The starting design is a 63-residue helical minibinder that lies along a largely looped surface of its target, a DUF397 domain-containing protein from Streptosporangiaceae.

Target: MVNPADLRAANIDNLIWRKSSFTANNGQCVEVADIPGLTAVAIRDSKNTGLPAARVSVSAWSAFLRALATEQLSAHHADPALDGRTLPSKTQPLEKAELYAVDLSDVTWLAAPGSNPEDRVEISYFALGAVALRDPAHADLRYTDREWDAFRRGVLADEFA

Starting design: QYLYEEFYKKMTPEQKKQYDEYERLYDEIAQFVRENPGVSISNPEMKRLMDRYRDAIEEYFYQ

Predicted structure:
């Protein structure tokens, strides 16, 4: 079991970050890294690496991935209007700065069933399929629908286990 | 990008009307967010726009 204080204090400056093979060539994506010396992972926004990374145990991460892969965290269950599965569009999605400008105080947060609120990944579908991701230490990461779709495809392809 | 061109060209005229309305609503919501930094999903205009978008999604994807 990972000690919460050790997790919060871990140096993540020089980790080896992974991204989905479905990520577009522009590098905008969910990135995940193992934290050396702990059984834990860090999650970041590759477009905003100065933001605090989310940090959870490997067991919490595995539970999250399993819930995502088995459609237990789909937008359809929360609100169909926030569904990130859209037809191809010539319209440009919201920019990252615009995503980070939205007030999330009223959103619904989803987590793996039976998960520990002190060690879990939480997500919210908050606008046009965009996803917010947080951890217990209050990381605040936001991803476009295209970034999240690429991540989901990677999870289904078992790229983050 | 290339999926959009392939996908759209195969649509019937009625499907194109439905898809164009869906895309227009997407643009309208995106514009509202751009014009209103700090907006929440509980904002009344945001809720109204999202309801219209939900109806368009349900008409196109879930019928």
């Amino acid at each position: 079991m990972v000690n919460p204080a050790d997790l919060r204090a871990a140096n993540i400056d020089n980790l080896i970050w992974r991204k989905s093979s479905f990520t577009a060539n522009n590098g905008q994506c969910v990135e995940v890294a193992d934290i050396p010396g702990l059984t834990a992972v860090a999650i970041r926004d590759s477009k905003n690496t100065g933001l605090p990374a989310a940090r959870v145990s490997v067991s919490a991460w595995s539970a999250f991935l399993r819930a995502l892969a088995t459609e237990q965290l789909s937008a359809h269950h929360a609100d169909p209007a926030l569904d990130g599965r859209t037809l191809p569009s010539k319209t440009q999605p919201l920019e990252k700065a615009e995503l980070y400008a939205v007030d999330l105080s009223d959103v619904t947060w989803l987590a793996a069933p039976g998960s520990n609120p002190e060690d879990r990944v939480e997500i919210s579908y908050f606008a046009l399929g965009a996803v917010a991701l947080r951890d217990p230490a209050h990381a605040d990461l936001r991803y476009t629908d295209r970034e999240w779709d690429a991540f989901r495809r990677g999870v289904l392809a078992d790229e983050f286990a | 990008q290339y999926l959009y061109e392939e996908f759209y060209k195969k649509m019937t005229p009625e499907q194109k009307k439905q898809y164009d309305e869906y895309e227009r609503l997407y643009d309208e919501i995106a514009q509202f967010v751009r014009e209103n930094p700090g907006v929440s999903i509980s904002n009344p205009e945001m809720k109204r726009l999202m309801d219209r978008y939900r109806d368009a999604i349900e008409e196109y994807f879930y019928q």

The binder's first helix meets the target's Leu87, Pro88 and Lys90. Its second helix runs from there past the target's Thr91, Leu94 and Glu98, and the following loop pairs backbone to backbone with the target's Ala101 and Asp103. The third helix touches the target's Leu128 and Leu87. All structures and binding outcomes here are computed rather than measured. Each step alters the baseline, the best design so far.

If we introduce Y19R and V39Y, does predicted binding go down? Yes, it drops. The binder's Tyr19 packs on the target's Leu87 and Pro88 and hydrogen-bonds to the Pro88 backbone, while its Val39 pairs with the target's Asp103 backbone. The variant has no reliable pose, and either change could be responsible.

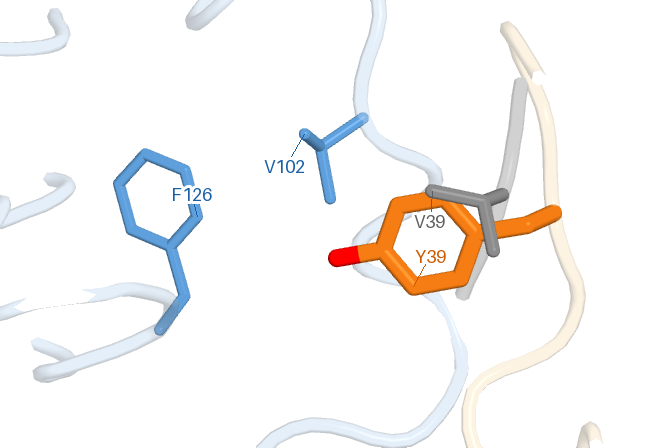
V39Y overlaid on the baseline pose near target Val102 and Phe126, with the old side chain gray, the new one orange and target residues blue. Dashes in these pictures mark polar contacts in a single prediction; the text follows the consensus of the predictions, so the two can differ.

Is the Y19F, I29L variant a stronger or weaker predicted binder than the baseline? A weaker one. Phenylalanine lacks the hydroxyl of the binder's Tyr19, and leucine reshapes its Ile29, which rests on the target's Leu128. Both changes look mild, yet together they leave the placement uncertain.

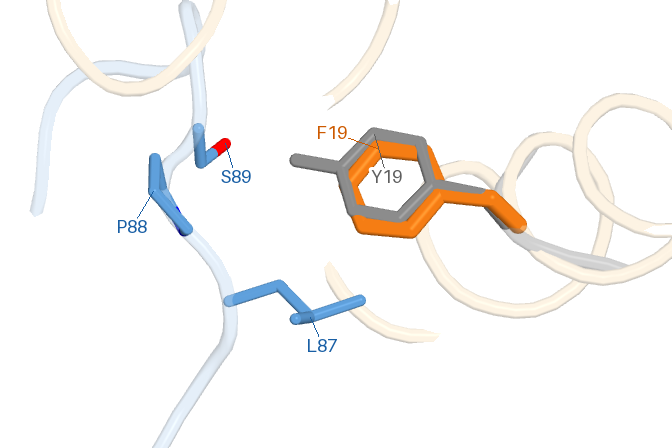
Y19F overlaid near target Leu87, Pro88 and Ser89.

If we make F7L, do we lose predicted affinity? No, it stays about the same. Leucine packs on the target's Leu87 as the binder's Phe7 does, so here another hydrophobic side chain seems sufficient. The baseline keeps Phe7.

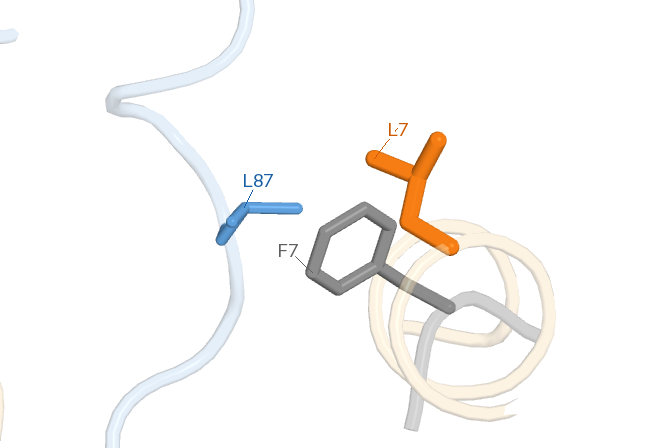
F7L beside target Leu87.

Does V33Q lower modelled binding? Yes, it drops. The binder's Val33 packs on the target's Leu94, and with glutamine no dependable pose emerges. A polar amide probably suits this greasy contact poorly.

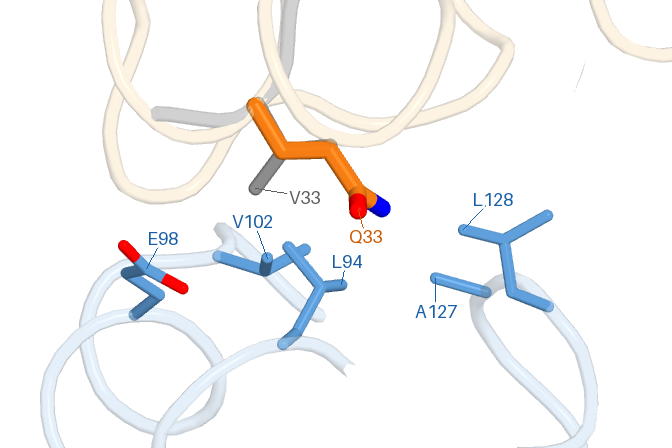
V33Q overlaid near target Leu94, Glu98 and Val102.

Which better describes the predicted binding with A30N and R54A, stronger or weaker? Weaker. The binder's small Ala30 sits against the target's Leu94, while its Arg54 has no lasting target contact. Asparagine may crowd the interface, but the pose is uncertain and the two effects cannot be separated.

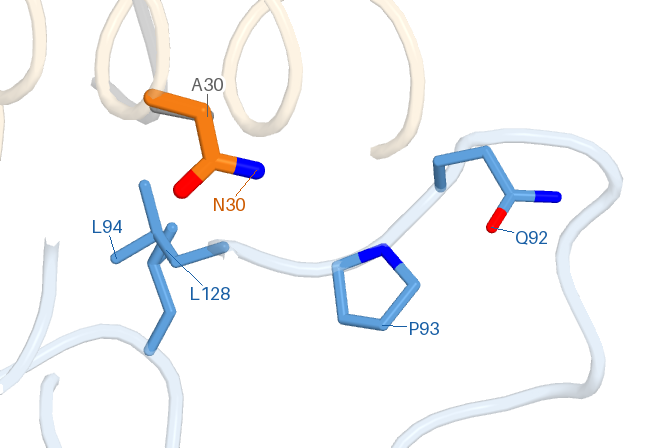
A30N overlaid near target Pro93, Leu94 and Leu128.

Do we lose computed affinity with R54H alone? Yes, it falls, and the binder's placement becomes doubtful. Since its Arg54, in the third helix, has no steady partner on the target, the contacts do not explain this.

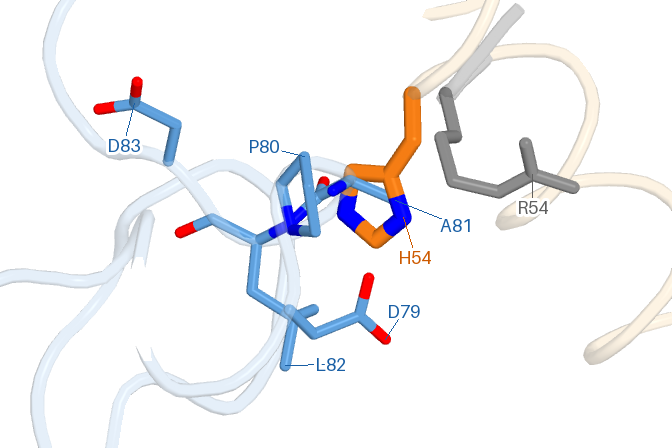
R54H overlaid near target Asp79, Ala81 and Leu82.

If we introduce Y22L and R34E, does predicted binding go down? Yes, it drops. The binder's Tyr22 only grazes the target's Thr86 and Leu87, but its Arg34 forms a salt bridge with the target's Glu98. Charge repulsion is a plausible cause, though the variant has no clear pose and Y22L may contribute.

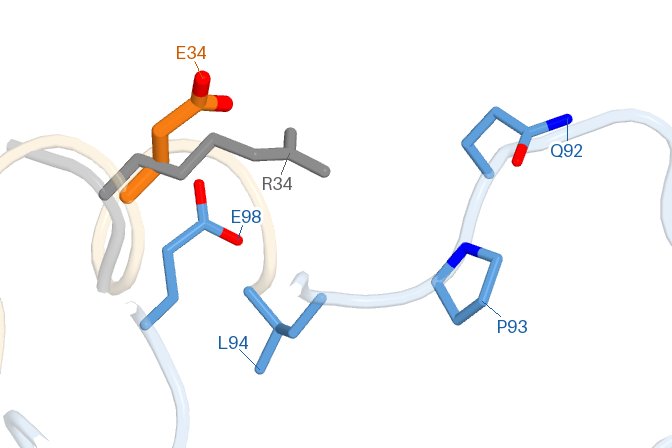
R34E overlaid near target Leu94 and Glu98.

Is the E23Q, V33D variant expected to bind more strongly than the baseline, or more weakly? More weakly, with no convincing pose. The binder's Glu23 hydrogen-bonds to the target's Ser89, Thr91 and Lys90 backbone, and glutamine removes its charge. Aspartate at binder position 33 brings a charge to the contact with the target's Leu94. Either could be costly.

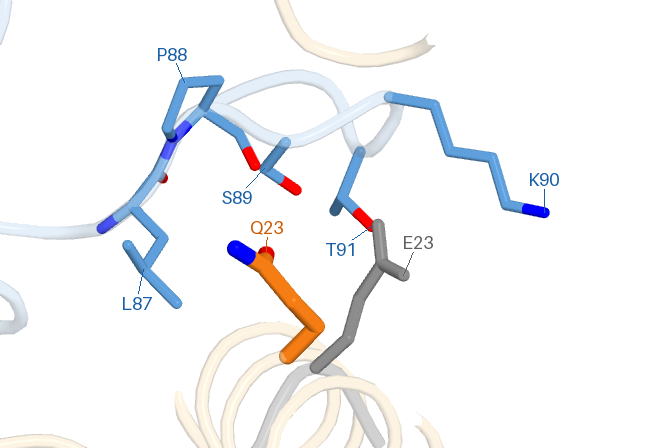
E23Q overlaid near target Ser89, Lys90 and Thr91.

If we make R34L and V39I, do we lose predicted affinity? Yes, it falls. Leucine cannot form the salt bridge to the target's Glu98, and isoleucine enlarges the binder residue paired with the target's Asp103 backbone. The pose is unresolved, and neither change is tested alone.

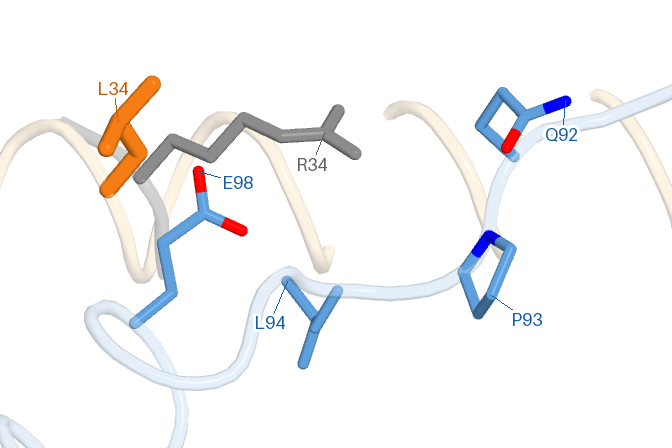
R34L overlaid near target Leu94 and Glu98.

Does Y19T reduce modelled binding? Yes, it drops, and the pose is unreliable. Threonine keeps a hydroxyl but is probably too short to cover the target's Leu87 and reach the Pro88 backbone. Across the changes at binder position 19, the pattern suggests that ring and hydroxyl work together.

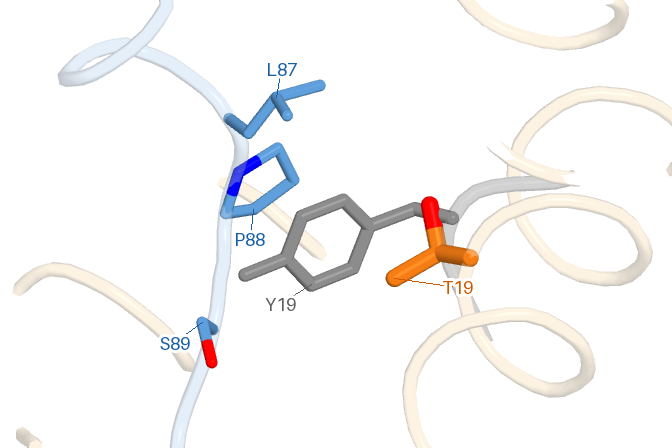
Y19T beside target Leu87, Pro88 and Ser89.

Do E23H and I57W give a stronger predicted binder or a weaker one? A weaker one. Histidine may not reproduce the hydrogen bonds from the binder's Glu23 to the target loop, and tryptophan adds bulk where the binder's Ile57 has no regular target contact. Without a trustworthy pose, the cause stays open.

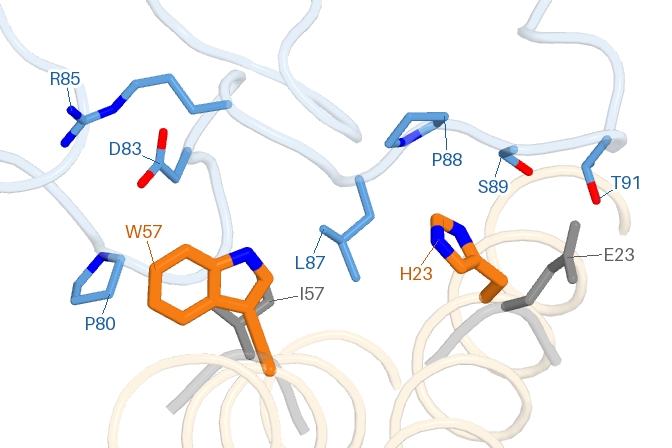
E23H and I57W overlaid near target Asp83, Leu87, Ser89 and Thr91.

Does Y60H cost predicted affinity? Yes, it falls. The binder's Tyr60 packs on the target's Leu87, and with histidine the complex is poorly defined. A smaller, more polar ring probably covers that leucine less well.

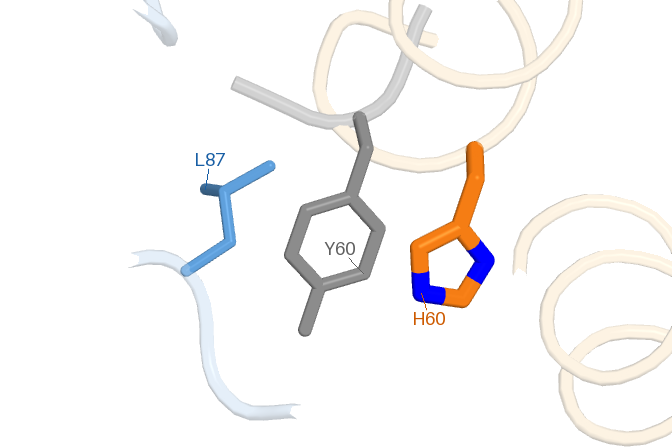
Y60H beside target Leu87.

If we introduce A30F, does computed binding go down? Yes, it drops, with no settled pose. The binder's Ala30 lies close against the target's Leu94, so there may be little room for a ring. That would also fit the earlier result with asparagine.

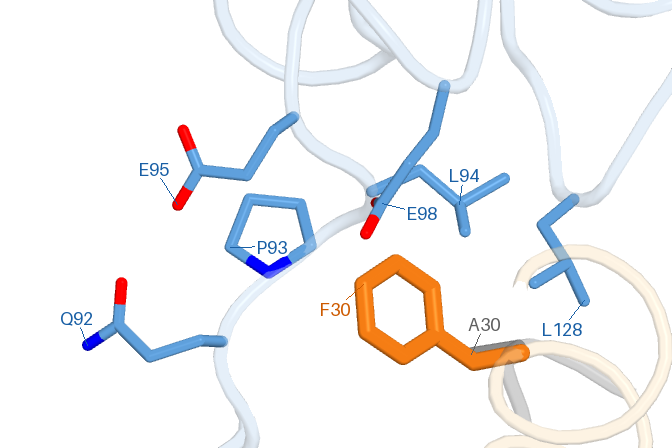
A30F overlaid near target Pro93, Leu94 and Glu98.

Which better describes the M50E, F61L variant, a stronger predicted binder or a weaker one? A stronger one, and both changes enter the baseline. The binder's Met50 only brushes the target's Leu128, whereas Glu50 hydrogen-bonds to that residue's backbone and packs on the target's Ala127. The binder's Leu61 gives up the contact that Phe61 makes with the target's Leu87.

Elsewhere, the binder's Tyr26 gains a hydrogen bond to the target's Asp145, its Met46 reaches the target's Ala127, and its Arg34 meets the target's Leu94 as Ala30 leaves it. Glu50 may supply a useful polar anchor, but the gain belongs to the pair.

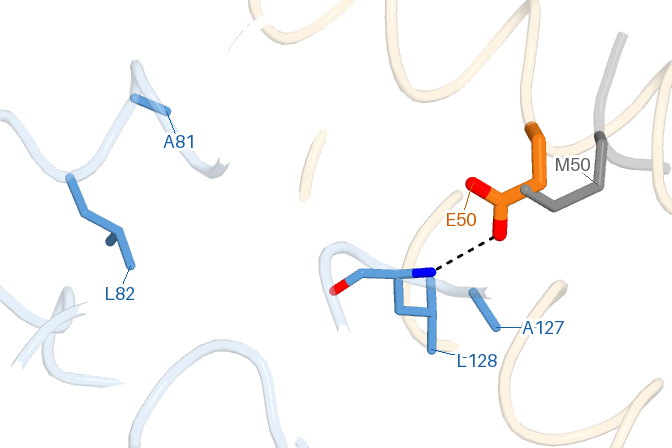
M50E beside target Ala127 and Leu128.

If we make V33I, do we lose predicted affinity? No, we gain a great deal, and Ile33 joins the baseline. Like valine, it packs on the target's Leu94. Its extra carbon probably fills this hydrophobic site better, which fits the losses with glutamine and aspartate.

Other contacts shift too. The binder's Ile41 now packs on the target's Asp106 and its Ile57 on the target's Leu82, while its Glu23 trades a hydrogen bond to the target's Thr91 for packing. The binder's Tyr22 and Arg34 lose contacts with the target's Leu87 and Gln92 backbone, respectively.

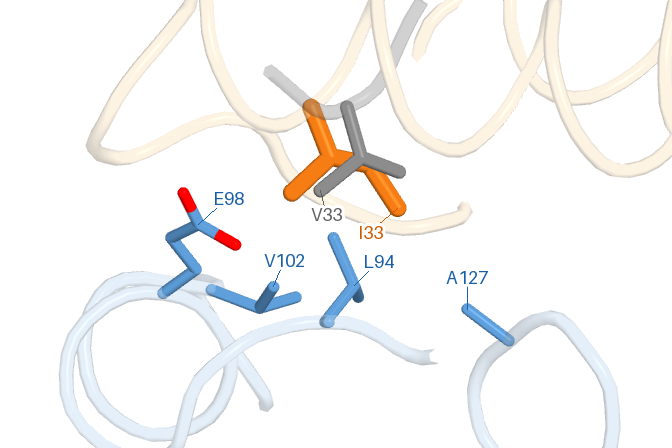
V33I beside target Leu94, Glu98, Val102 and Ala127.

Does F7I lower modelled binding? Yes, it drops sharply. In this baseline the binder's Phe7 covers the target's Leu87 and Pro88, but isoleucine reaches only Pro88. The binder's Tyr26 also stops packing on the target's Asp145, though its Glu23 regains the hydrogen bond to the target's Thr91. Uncovering Leu87 is the likeliest cause.

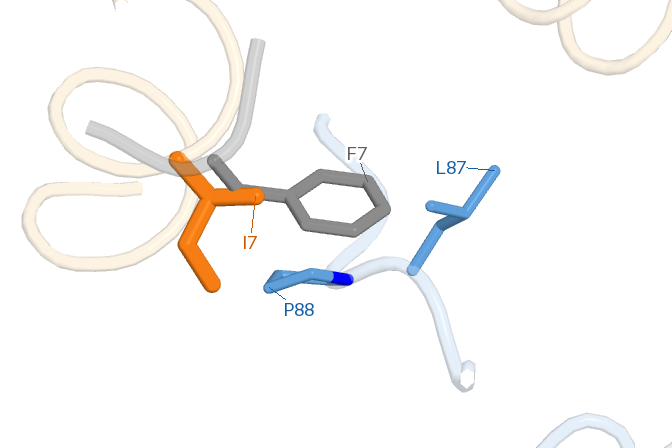
F7I beside target Leu87 and Pro88.

Is the L3A, F7L variant a stronger or weaker predicted binder than the baseline? A much weaker one. The binder's Ala3 still touches the target's Pro88, as Leu3 does, but its Leu7 also touches only Pro88 and misses Leu87. New contacts from the binder's Tyr22 to the target's Leu87 do not appear to compensate. F7L was tolerated earlier, when it kept that contact and the binder still had Phe61. The difference could come from L3A, the altered baseline or both.

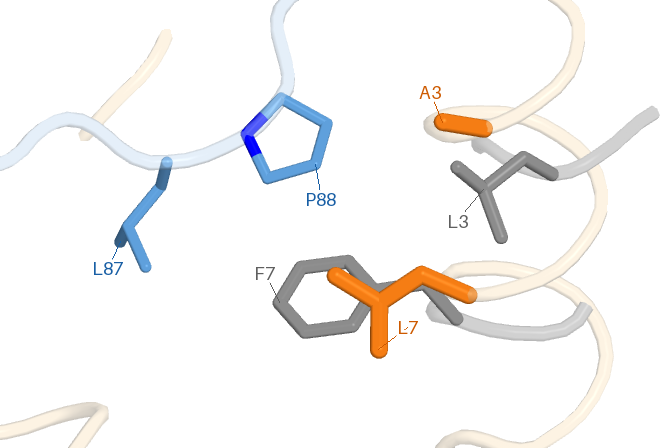
F7L and L3A beside target Leu87 and Pro88.

The best design overall carries V33I, M50E and F61L. It is predicted to bind far better than the starting design, with a confidently modelled interface.

Final design: QYLYEEFYKKMTPEQKKQYDEYERLYDEIAQFIRENPGVSISNPEMKRLEDRYRDAIEEYLYQ

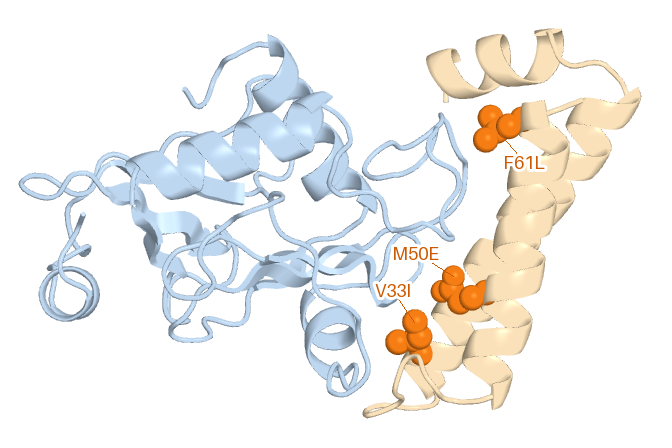
The final complex, with the target pale blue, the binder pale orange and the side chains that differ from the start as orange spheres.

For this target, the predictions favor hydrophobic cover over its Leu87 and Pro88, supplied by the binder's Phe7 and Tyr19, with Leu3 and Tyr60 retained. They most clearly favor isoleucine at binder position 33, against the target's Leu94, along with a small residue at position 30. Support for the binder's polar anchors comes from paired changes and is less direct: Glu23 at the target's Ser89 and Lys90, Arg34 at its Glu98, and Glu50 at its Leu128 backbone. The modelled interface also retains the binder's Tyr26 and its loop from Gly38 to Ser42.

On the binder, the predictions argue against polar residues at position 33, bulk at 30, shorter side chains at 19 and 60, histidine at 54, and any change at 7 that loses touch with the target's Leu87.